Side-chain changes in an antibody Fv against a LysR substrate-binding domain

The target is a LysR substrate-binding domain-containing protein from Rhodobacterales.

Target sequence: MSVEKVIDISISSNFHEFIPSAILRLQYIFPNIKIEVTAEGLTAFGTLEADVPKFEREVIYQIYREKIFHETLPLRQSLYQMLAL

Starting Fv, numbered sequentially along each chain: VH: QVQLVQSGAEVKKPGASVKVSCRASGYLFNYHRISWVRQAPGQGLEWMGWIDPDDGDTDYSQKLQGRVTMTTDTSTNTVYMELRTLQSDDTAVYYCARDKAFFDGPLRRYEIDVWGQGTTVTVSS VL: DVVMTQSPLSLPVTLGQPASISCRSSQSLVDDLGETFLNWFQQGPGQSPRRLIYKGSHRASGVPDRFSGSGSGTDFTLKISRVEAEDVGVYYCMQNRQTPYTFGGGTKVEIK

Backbone model:
């Protein structure tokens, strides 16, 4: 696998805690892209065949998805408890 | 490494125009904006506007609207800032700066992180 | 336009002593997602500005840890815990929450 840098993606600090979880899903979606966490966000490495705009959109989607999932946990736990009776 | 290298100093007469170039290297040129900021002698910093190389979109400060035009040449990773109808109070050092994209959730935002070396423009009669 | 008010305008300091610079904005620089749009730049004599602090409190790469930024909403502070000779220059705060980007008037730091 090529280890050439593809892109640096800078992420708001309020979303940094969700980057590791997003990477787990991104590894599945983009198996030829390696992703490293950085101080400002993340850096992606891989082949030049990667569609950079598509990859960027997916990264942003997965990070935002993780935050929303995390923020709705108390409501979902309360709902689960009510349904499990 | 990210670098912004600007064109050399210019001396102009009132009423003329100046076009300053800013060549970017070390990053994906189309992914970040370039802002222009000027500094009159002994004065503070004044934002002039930004240009987005991806689509050529611009936003100019209202003070300079109608006198400033920013363009890009993606084949050379270069941004140009042209200021027309120069007056003596346009004498300043003109900086280009990378206005780096970052994501605040789904929102694409920008912040200045790297500056060019500056271009001195002197307007004198 | 967001008005940025910086104080003091001139800050003579003794080497090795702390320094503190204040910046106040006419509007909140924190958005609904909690991100802060306040930056500090340092400009040495005859030099271009360089980024010191972004997002209110984050040090840029290569900036010594004696520099720190803090504050919330409309009031922000840049601190230098132990001033060194190389810290001489003018410091500017800048907001990037909305265009036009606006700068504070600058604080000239000099060794007395």
């Amino acid at each position: 696998m090529s280890v050439e840098k593809v892109i640096d993606i800078s992420i708001s600090s309020n979303f940094h805690e969700f980057i590791p979880s997003a990477i787990l899903r991104l590894q599945y979606i983009f198996p030829n892209i390696k992703i490293e966490v950085t101080a400002e966000g993340l850096t992606a490495f891989g082949t030049l065949e990667a569609d950079v705009p598509k990859f960027e959109r997916e990264v942003i989607y997965q990070i935002y998805r993780e935050k929303i999932f995390h923020e709705t946990l108390p409501l979902r736990q309360s709902l689960y408890q009510m349904l499990a009776l | 490494q990210v670098q912004l290298v600007q064109s050399g100093a210019e001396v102009k007469k009132p009423g003329a125009s100046v076009k300053v170039s800013c060549r970017a290297s070390g990053y994906l040129f189309n992914y970040h904006r370039i802002s222009w900021v000027r500094q009159a002698p002994g004065q503070g910093l004044e934002w002039m506007g930004w240009i987005d190389p991806d689509d050529g979109d611009t936003d100019y400060s209202q003070k300079l609207q109608g006198r400033v035009t920013m363009t890009t040449d993606t084949s050379t990773n270069t941004v140009y800032m042209e200021l027309r109808t120069l007056q003596s109070d346009d004498t300043a050092v003109y900086y280009c700066a990378r206005d780096k994209a970052f994501f605040d959730g789904p929102l694409r935002r920008y912040e200045i992180d790297v500056w060019g070396q500056g271009t001195t423009v002197t307007v004198s009669s | 336009d967001v008005v940025m008010t910086q104080s003091p305008l001139s800050l003579p300091v003794t080497l090795g002593q702390p320094a503190s610079i204040s910046c106040r904005s006419s509007q909140s620089l924190v958005d609904d997602l909690g991100e802060t749009f306040l930056n500090w730049f340092q400009q040495g004599p005859g030099q271009s500005p360089r980024r010191l602090i972004y997002k209110g409190s984050h040090r840029a790469s290569g900036v010594p840890d004696r520099f720190s930024g803090s504050g919330s909403g409309t009031d922000f502070t840049l601190k230098i815990s132990r001033v060194e000779a190389e810290d001489v220059g003018v410091y500017y705060c800048m907001q990037n929450r909305q265009t036009p980007y606006t700068f504070g008037g600058g604080t000239k730091v000099e060794i007395k």

All structures and binding outcomes here are predictions from modeled complexes, not measurements.

Round 1. With heavy Gly105Asp in place, the binder is predicted to fall far short of the starting design, which remains the incumbent. The glycine grazes target Phe15, Ile60 and Tyr64, and the variant finds no reliable pose. This hydrophobic patch probably has little room for a side chain, especially a charged one.

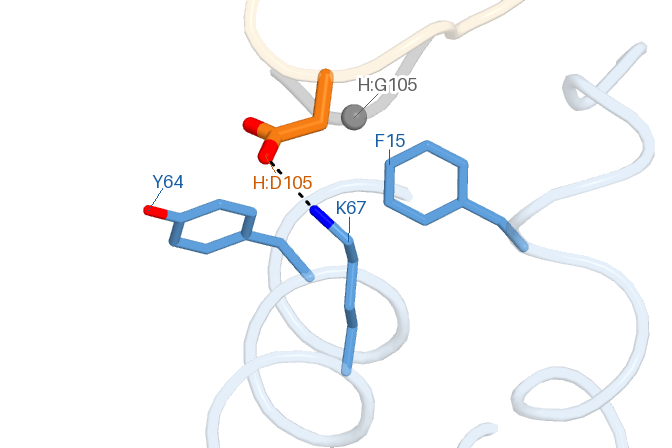
Heavy Gly105Asp near target Phe15, Tyr64 and Lys67, with the old side chain gray, the new one orange and target residues blue. Each close-up shows one of several predicted models, with close polar atoms joined by dashes; some don't hold up in repeat predictions, and the text doesn't count them.

Round 2. Heavy Phe103Leu plus heavy Gly105Phe: predicted binding deteriorates sharply. Heavy Phe103 normally rests against target Ile9, Glu56 and Ile60, but this variant cannot be placed confidently. Crowding at 105 is plausible, though the two changes cannot be separated.

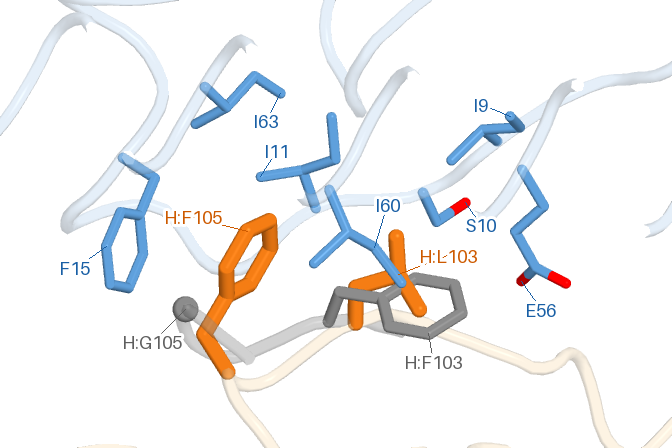
Heavy Phe103Leu and Gly105Phe near target Ile9, Phe15, Glu56 and Ile60.

Round 3. Honestly, the light Gly34Ile mutant looks like a step backward in the model. Both residues make a backbone hydrogen bond to target Asn14, so the contacts don't explain the loss. The CDR-L1 loop may need glycine's conformational freedom.

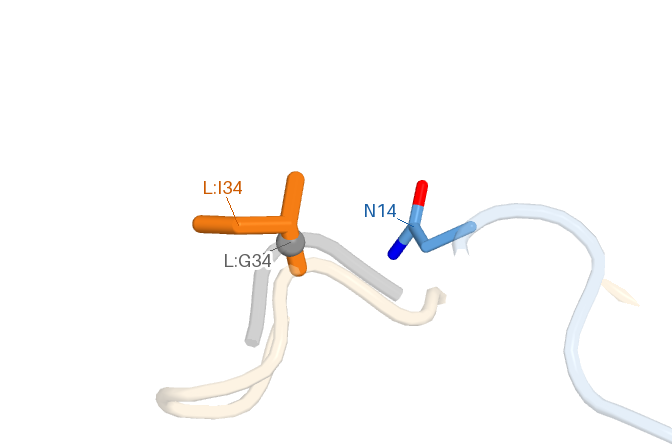
Light Gly34Ile beside target Asn14.

Round 4. Of the two, the incumbent and the heavy Arg108Ser variant, the better predicted binder is the incumbent. Serine gives up the salt bridge to target Glu56, a likely cost, and heavy Leu28 leaves target Ile7. A new hydrogen bond from light His58 to target Ser13 apparently doesn't compensate.

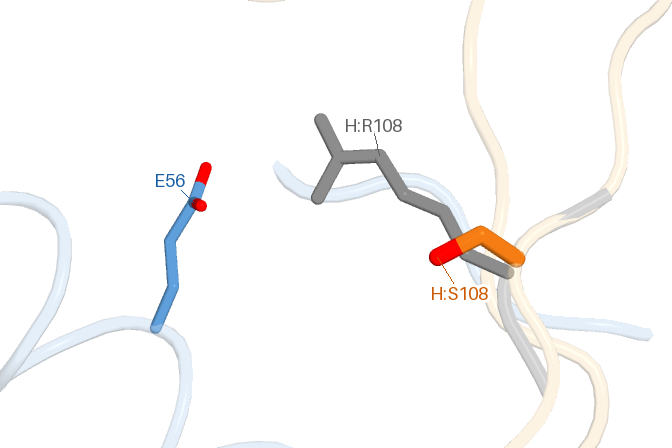
Heavy Arg108Ser beside target Glu56.

Round 5. The heavy Asp104Thr variant, set against the incumbent, is predicted to bind about equally and is not kept. Threonine, also small and polar, preserves the hydrogen bond and packing with target Ser12. Heavy Phe103 gains a backbone bond to that serine, while heavy Phe102 slips off it and light-chain bonds to target Ser13 and Asn14 are lost.

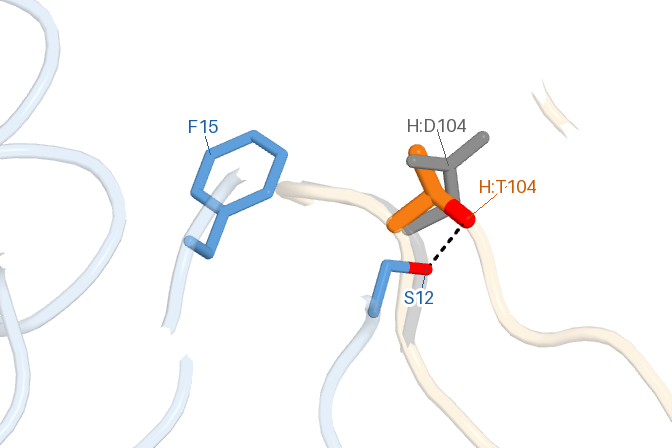
Heavy Asp104Thr near target Ser12 and Phe15.

Round 6. With heavy Phe102Tyr and heavy Arg108Tyr in place, the modeled binder badly underperforms the incumbent. Heavy Tyr102 still lies against target Ser10 and Ser12, while heavy Tyr108 trades the target Glu56 salt bridge for a hydrogen bond and contact with Ile60. Heavy Phe103 shifts from target Ile9 and Glu56 toward Ile11, Phe15 and Tyr64, suggesting an unfavorably reseated loop.

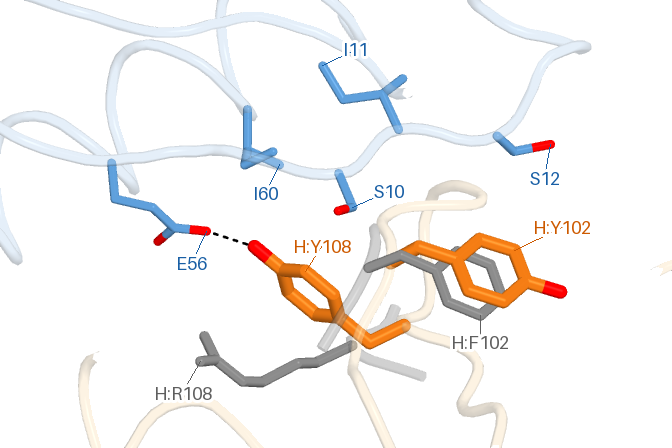
Heavy Phe102Tyr and Arg108Tyr near target Ser10, Ser12, Glu56 and Ile60.

Round 7. Heavy Ala101Asn plus heavy Phe103Tyr: predicted binding holds steady, and the incumbent stays. The asparagine only brushes target Ser10 and Glu56. The tyrosine keeps phenylalanine's contacts and adds a hydrogen bond to target Glu56, but heavy Arg108 loses its salt bridge there, so gain and loss may cancel.

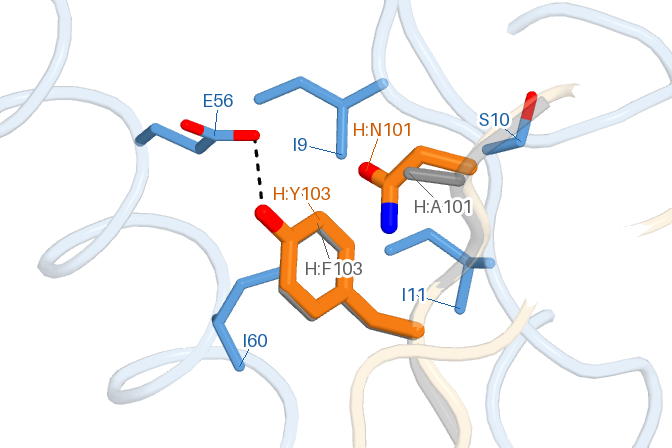
Heavy Ala101Asn and Phe103Tyr near target Ile9, Ser10, Glu56 and Ile60.

Round 8. The mutant with heavy Gly105Asp and heavy Glu111Asp looks like a big step backward in the prediction. Shortening heavy Glu111 leaves the negative charge that sat near target Glu40. As with Gly105Asp alone, no dependable pose emerges, so the second change offers no rescue.

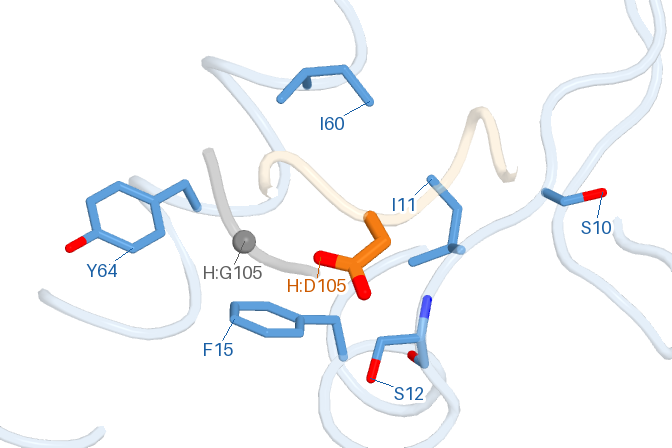
Heavy Gly105Asp, overlaid on the earlier design's pose, near target Phe15, Ile60 and Tyr64.

Round 9. Between the incumbent and the heavy Leu28Tyr variant, neither is predicted to bind better, so leucine stays. Tyrosine exchanges contact with target Ile7 for packing against Val6 and hydrogen bonds to the Lys5 and Val6 backbone. Heavy Tyr31 also loses target Val52, and the trade seems even.

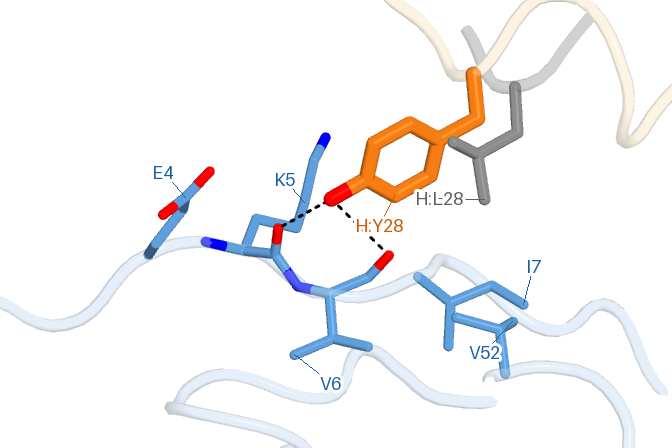
Heavy Leu28Tyr near target Lys5, Val6, Ile7 and Val52.

Round 10. The variant with heavy Gly105Thr and heavy Glu111Thr is a much weaker predicted binder than the incumbent. Heavy Thr105 presses against target Phe15, Ile60 and Tyr64, and heavy Thr111 removes the like charge near target Glu40. Both sound helpful, but hydrogen bonds to target Ser12, Ser13 and Asn14 disappear, perhaps because bulk at 105 displaces nearby residues.

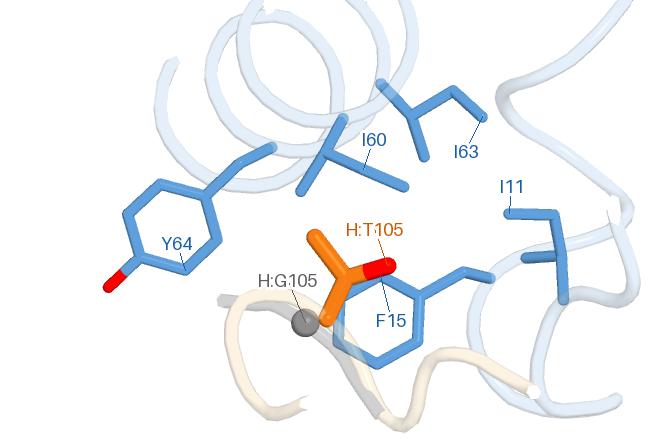
Heavy Gly105Thr near target Phe15, Ile60 and Tyr64.

Round 11. With heavy Tyr31Gly and heavy Phe103Leu in place, the binder is expected to trail the incumbent by a wide margin. Glycine abandons tyrosine's packing against target Ile7, Val52 and Glu56, and heavy Leu28 loses Ile7 too. Heavy Leu103 keeps the old contacts and adds target Ile11, but either missing ring could matter.

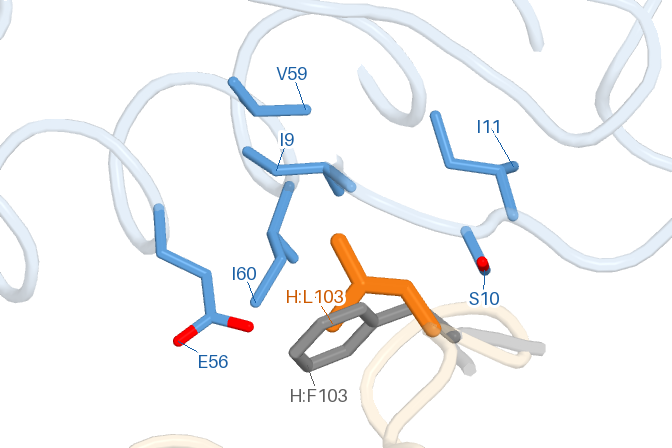
Heavy Phe103Leu near target Ile9, Ile11, Glu56 and Ile60.

Round 12. Heavy Phe103His plus light Leu33Ile: computed binding deteriorates versus the incumbent. Histidine keeps the backbone pairing and hydrogen-bonds to target Glu56, but its packing shrinks to Ile60 alone. Light Ile33 retains the backbone bond to target Asn14, so the smaller, more polar ring is the likelier cause.

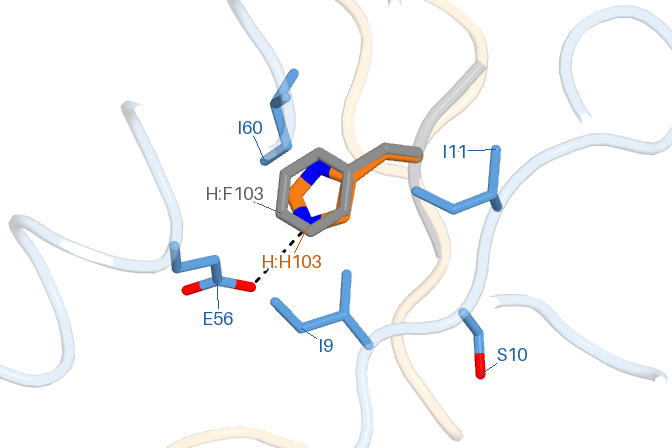
Heavy Phe103His near target Ile9, Glu56 and Ile60.

Round 13. Honestly, the mutant with heavy Phe102Tyr and heavy Gly105Ser looks like a major setback in the model. The original residues lie against target Ser10 and Ser12 and beside the hydrophobic patch, respectively. Either added hydroxyl might fit poorly, but with no trustworthy pose, contacts cannot say which.

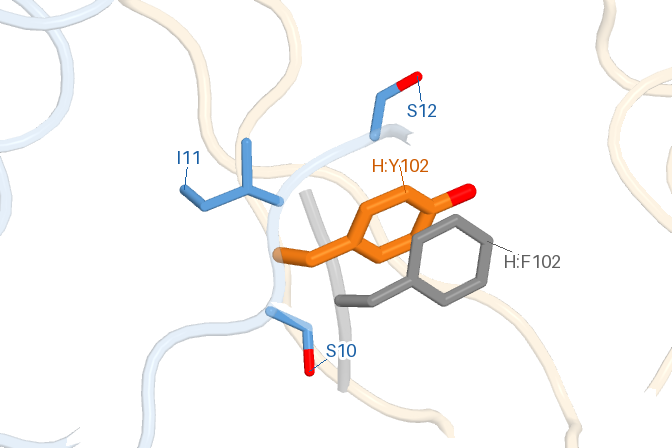
Heavy Phe102Tyr near target Ser10, Ile11 and Ser12.

Round 14. Of the incumbent and the light Tyr54His variant, the better predicted binder is the variant, which becomes the new incumbent. This framework tyrosine leans on target Glu40, whereas histidine makes no lasting contact. Heavy Lys100 and Asp104 lose hydrogen bonds to target Ser10 and Ser12, respectively, and heavy Phe102 leaves Ser12. The contacts don't explain the gain.

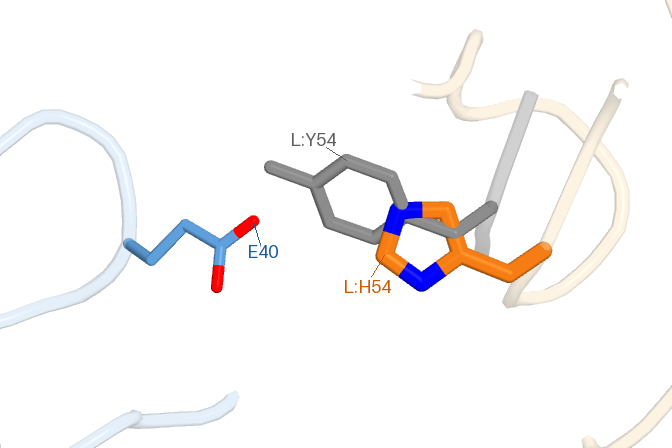
Light Tyr54His beside target Glu40.

Round 15. The variant with heavy Lys100His and heavy Asp104Phe, set against the new incumbent, is a far weaker predicted binder. Histidine hydrogen-bonds to target Ser10 but forfeits the Glu40 salt bridge. Phenylalanine spreads over target Ser12, Asn14 and Phe15, while light Glu35 loses its bond to Ser12. Extra packing seemingly cannot replace these polar interactions.

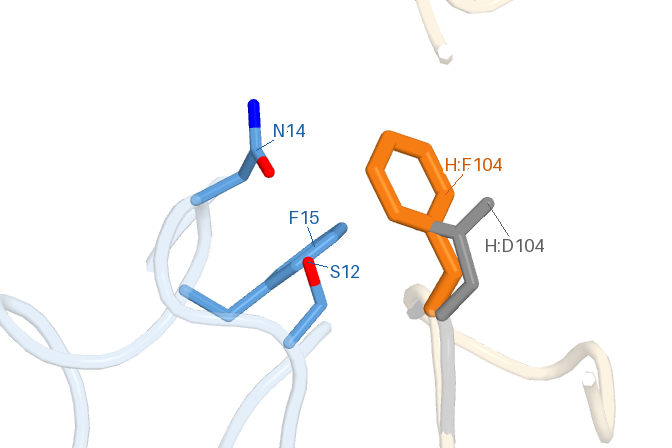
Heavy Asp104Phe near target Ser12, Asn14 and Phe15.

Round 16. With heavy Leu28Trp and heavy Phe102Gln in place, the binder is predicted to underperform the incumbent. Tryptophan swaps target Ile7 for Lys5, Glu49 and Val52, and glutamine still touches target Ser10. Heavy Lys100 and light Arg51 gain polar contacts with target Ser10 and Glu40, so the loss has no obvious source, although glutamine may replace a ring poorly.

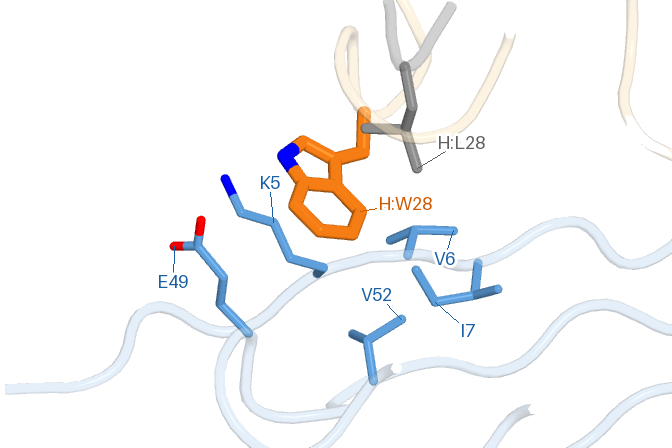
Heavy Leu28Trp near target Lys5, Ile7, Glu49 and Val52.

Round 17. Heavy Leu28Arg plus light Leu33Phe: predicted binding improves, and both changes join the incumbent. Arginine leaves target Ile7 and merely skims Val6. Light Phe33 replaces a backbone bond to target Asn14 with packing against Phe15 and Tyr64, and heavy Lys100 regains its bond to target Ser10. The aromatic packing is an attractive explanation, but neither change is tested alone.

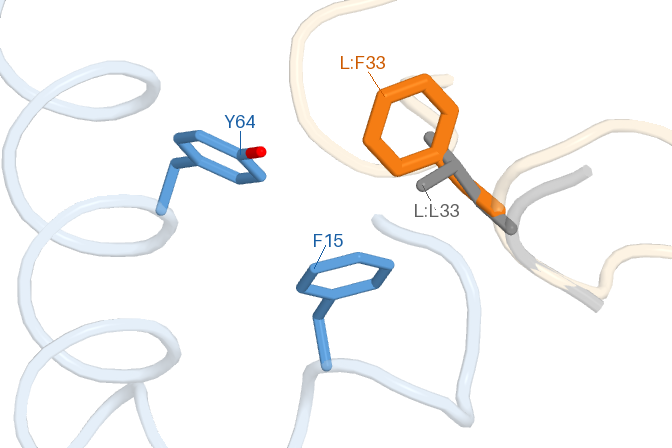
Light Leu33Phe near target Phe15 and Tyr64.

Round 18. The heavy Phe102Tyr mutant looks like a large step backward in predicted binding. Tyrosine touches target Ser12 as well as Ser10, but light Phe33 loses target Phe15. Here the change is isolated, suggesting that a single added hydroxyl disturbs the surrounding fit and may also contribute in rounds 6 and 13.

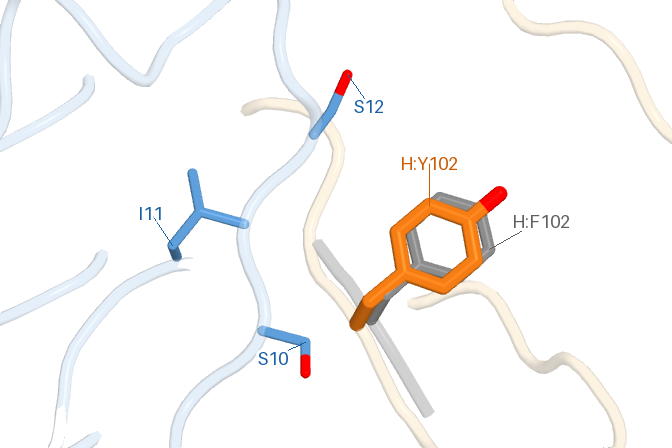
Heavy Phe102Tyr beside target Ser10, Ile11 and Ser12.

The best predicted binder overall is the round 17 design, carrying light Tyr54His, heavy Leu28Arg and light Leu33Phe, and its interface is modeled with confidence.

Final sequence: VH: QVQLVQSGAEVKKPGASVKVSCRASGYRFNYHRISWVRQAPGQGLEWMGWIDPDDGDTDYSQKLQGRVTMTTDTSTNTVYMELRTLQSDDTAVYYCARDKAFFDGPLRRYEIDVWGQGTTVTVSS VL: DVVMTQSPLSLPVTLGQPASISCRSSQSLVDDFGETFLNWFQQGPGQSPRRLIHKGSHRASGVPDRFSGSGSGTDFTLKISRVEAEDVGVYYCMQNRQTPYTFGGGTKVEIK

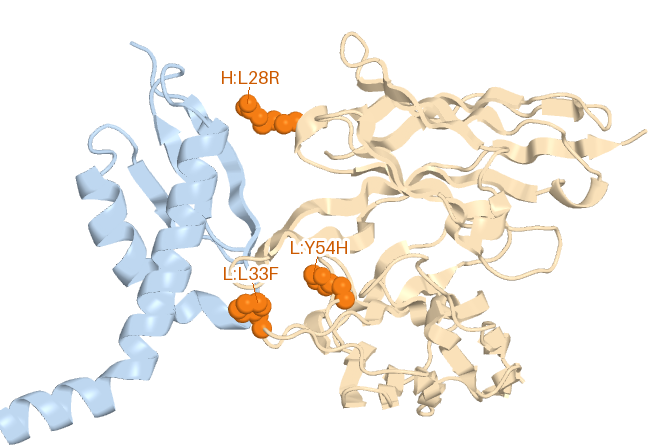
The whole final complex, with the target pale blue, the binder pale orange and side chains that differ from the start as orange spheres.

For this target, the predictions favor an interface centered on CDR-H3. Heavy 103 pairs its backbone with target Ser10 and Ser12 and suits phenylalanine, or possibly tyrosine, against Ile9, Glu56 and Ile60. Around it, they favor phenylalanine at heavy 102, a small polar residue at heavy 104 and glycine at heavy 105, with positive charges at heavy 100 and 108 facing target Glu40 and Glu56.

At the edges, the favored design has heavy Tyr31 on target Ile7, an aromatic light 33 against target Phe15 and Tyr64, light Gly34 and Glu35 hydrogen-bonding to target Asn14 and Ser12, and histidine at light 54. Heavy 28 seems comparatively tolerant.

The clearest things to avoid are tyrosine at heavy 102, aspartate at heavy 105, serine at heavy 108 and isoleucine at light 34. Other side chains at heavy 105, and leucine or histidine at heavy 103, also fare poorly in the predictions, though that evidence comes only from paired changes.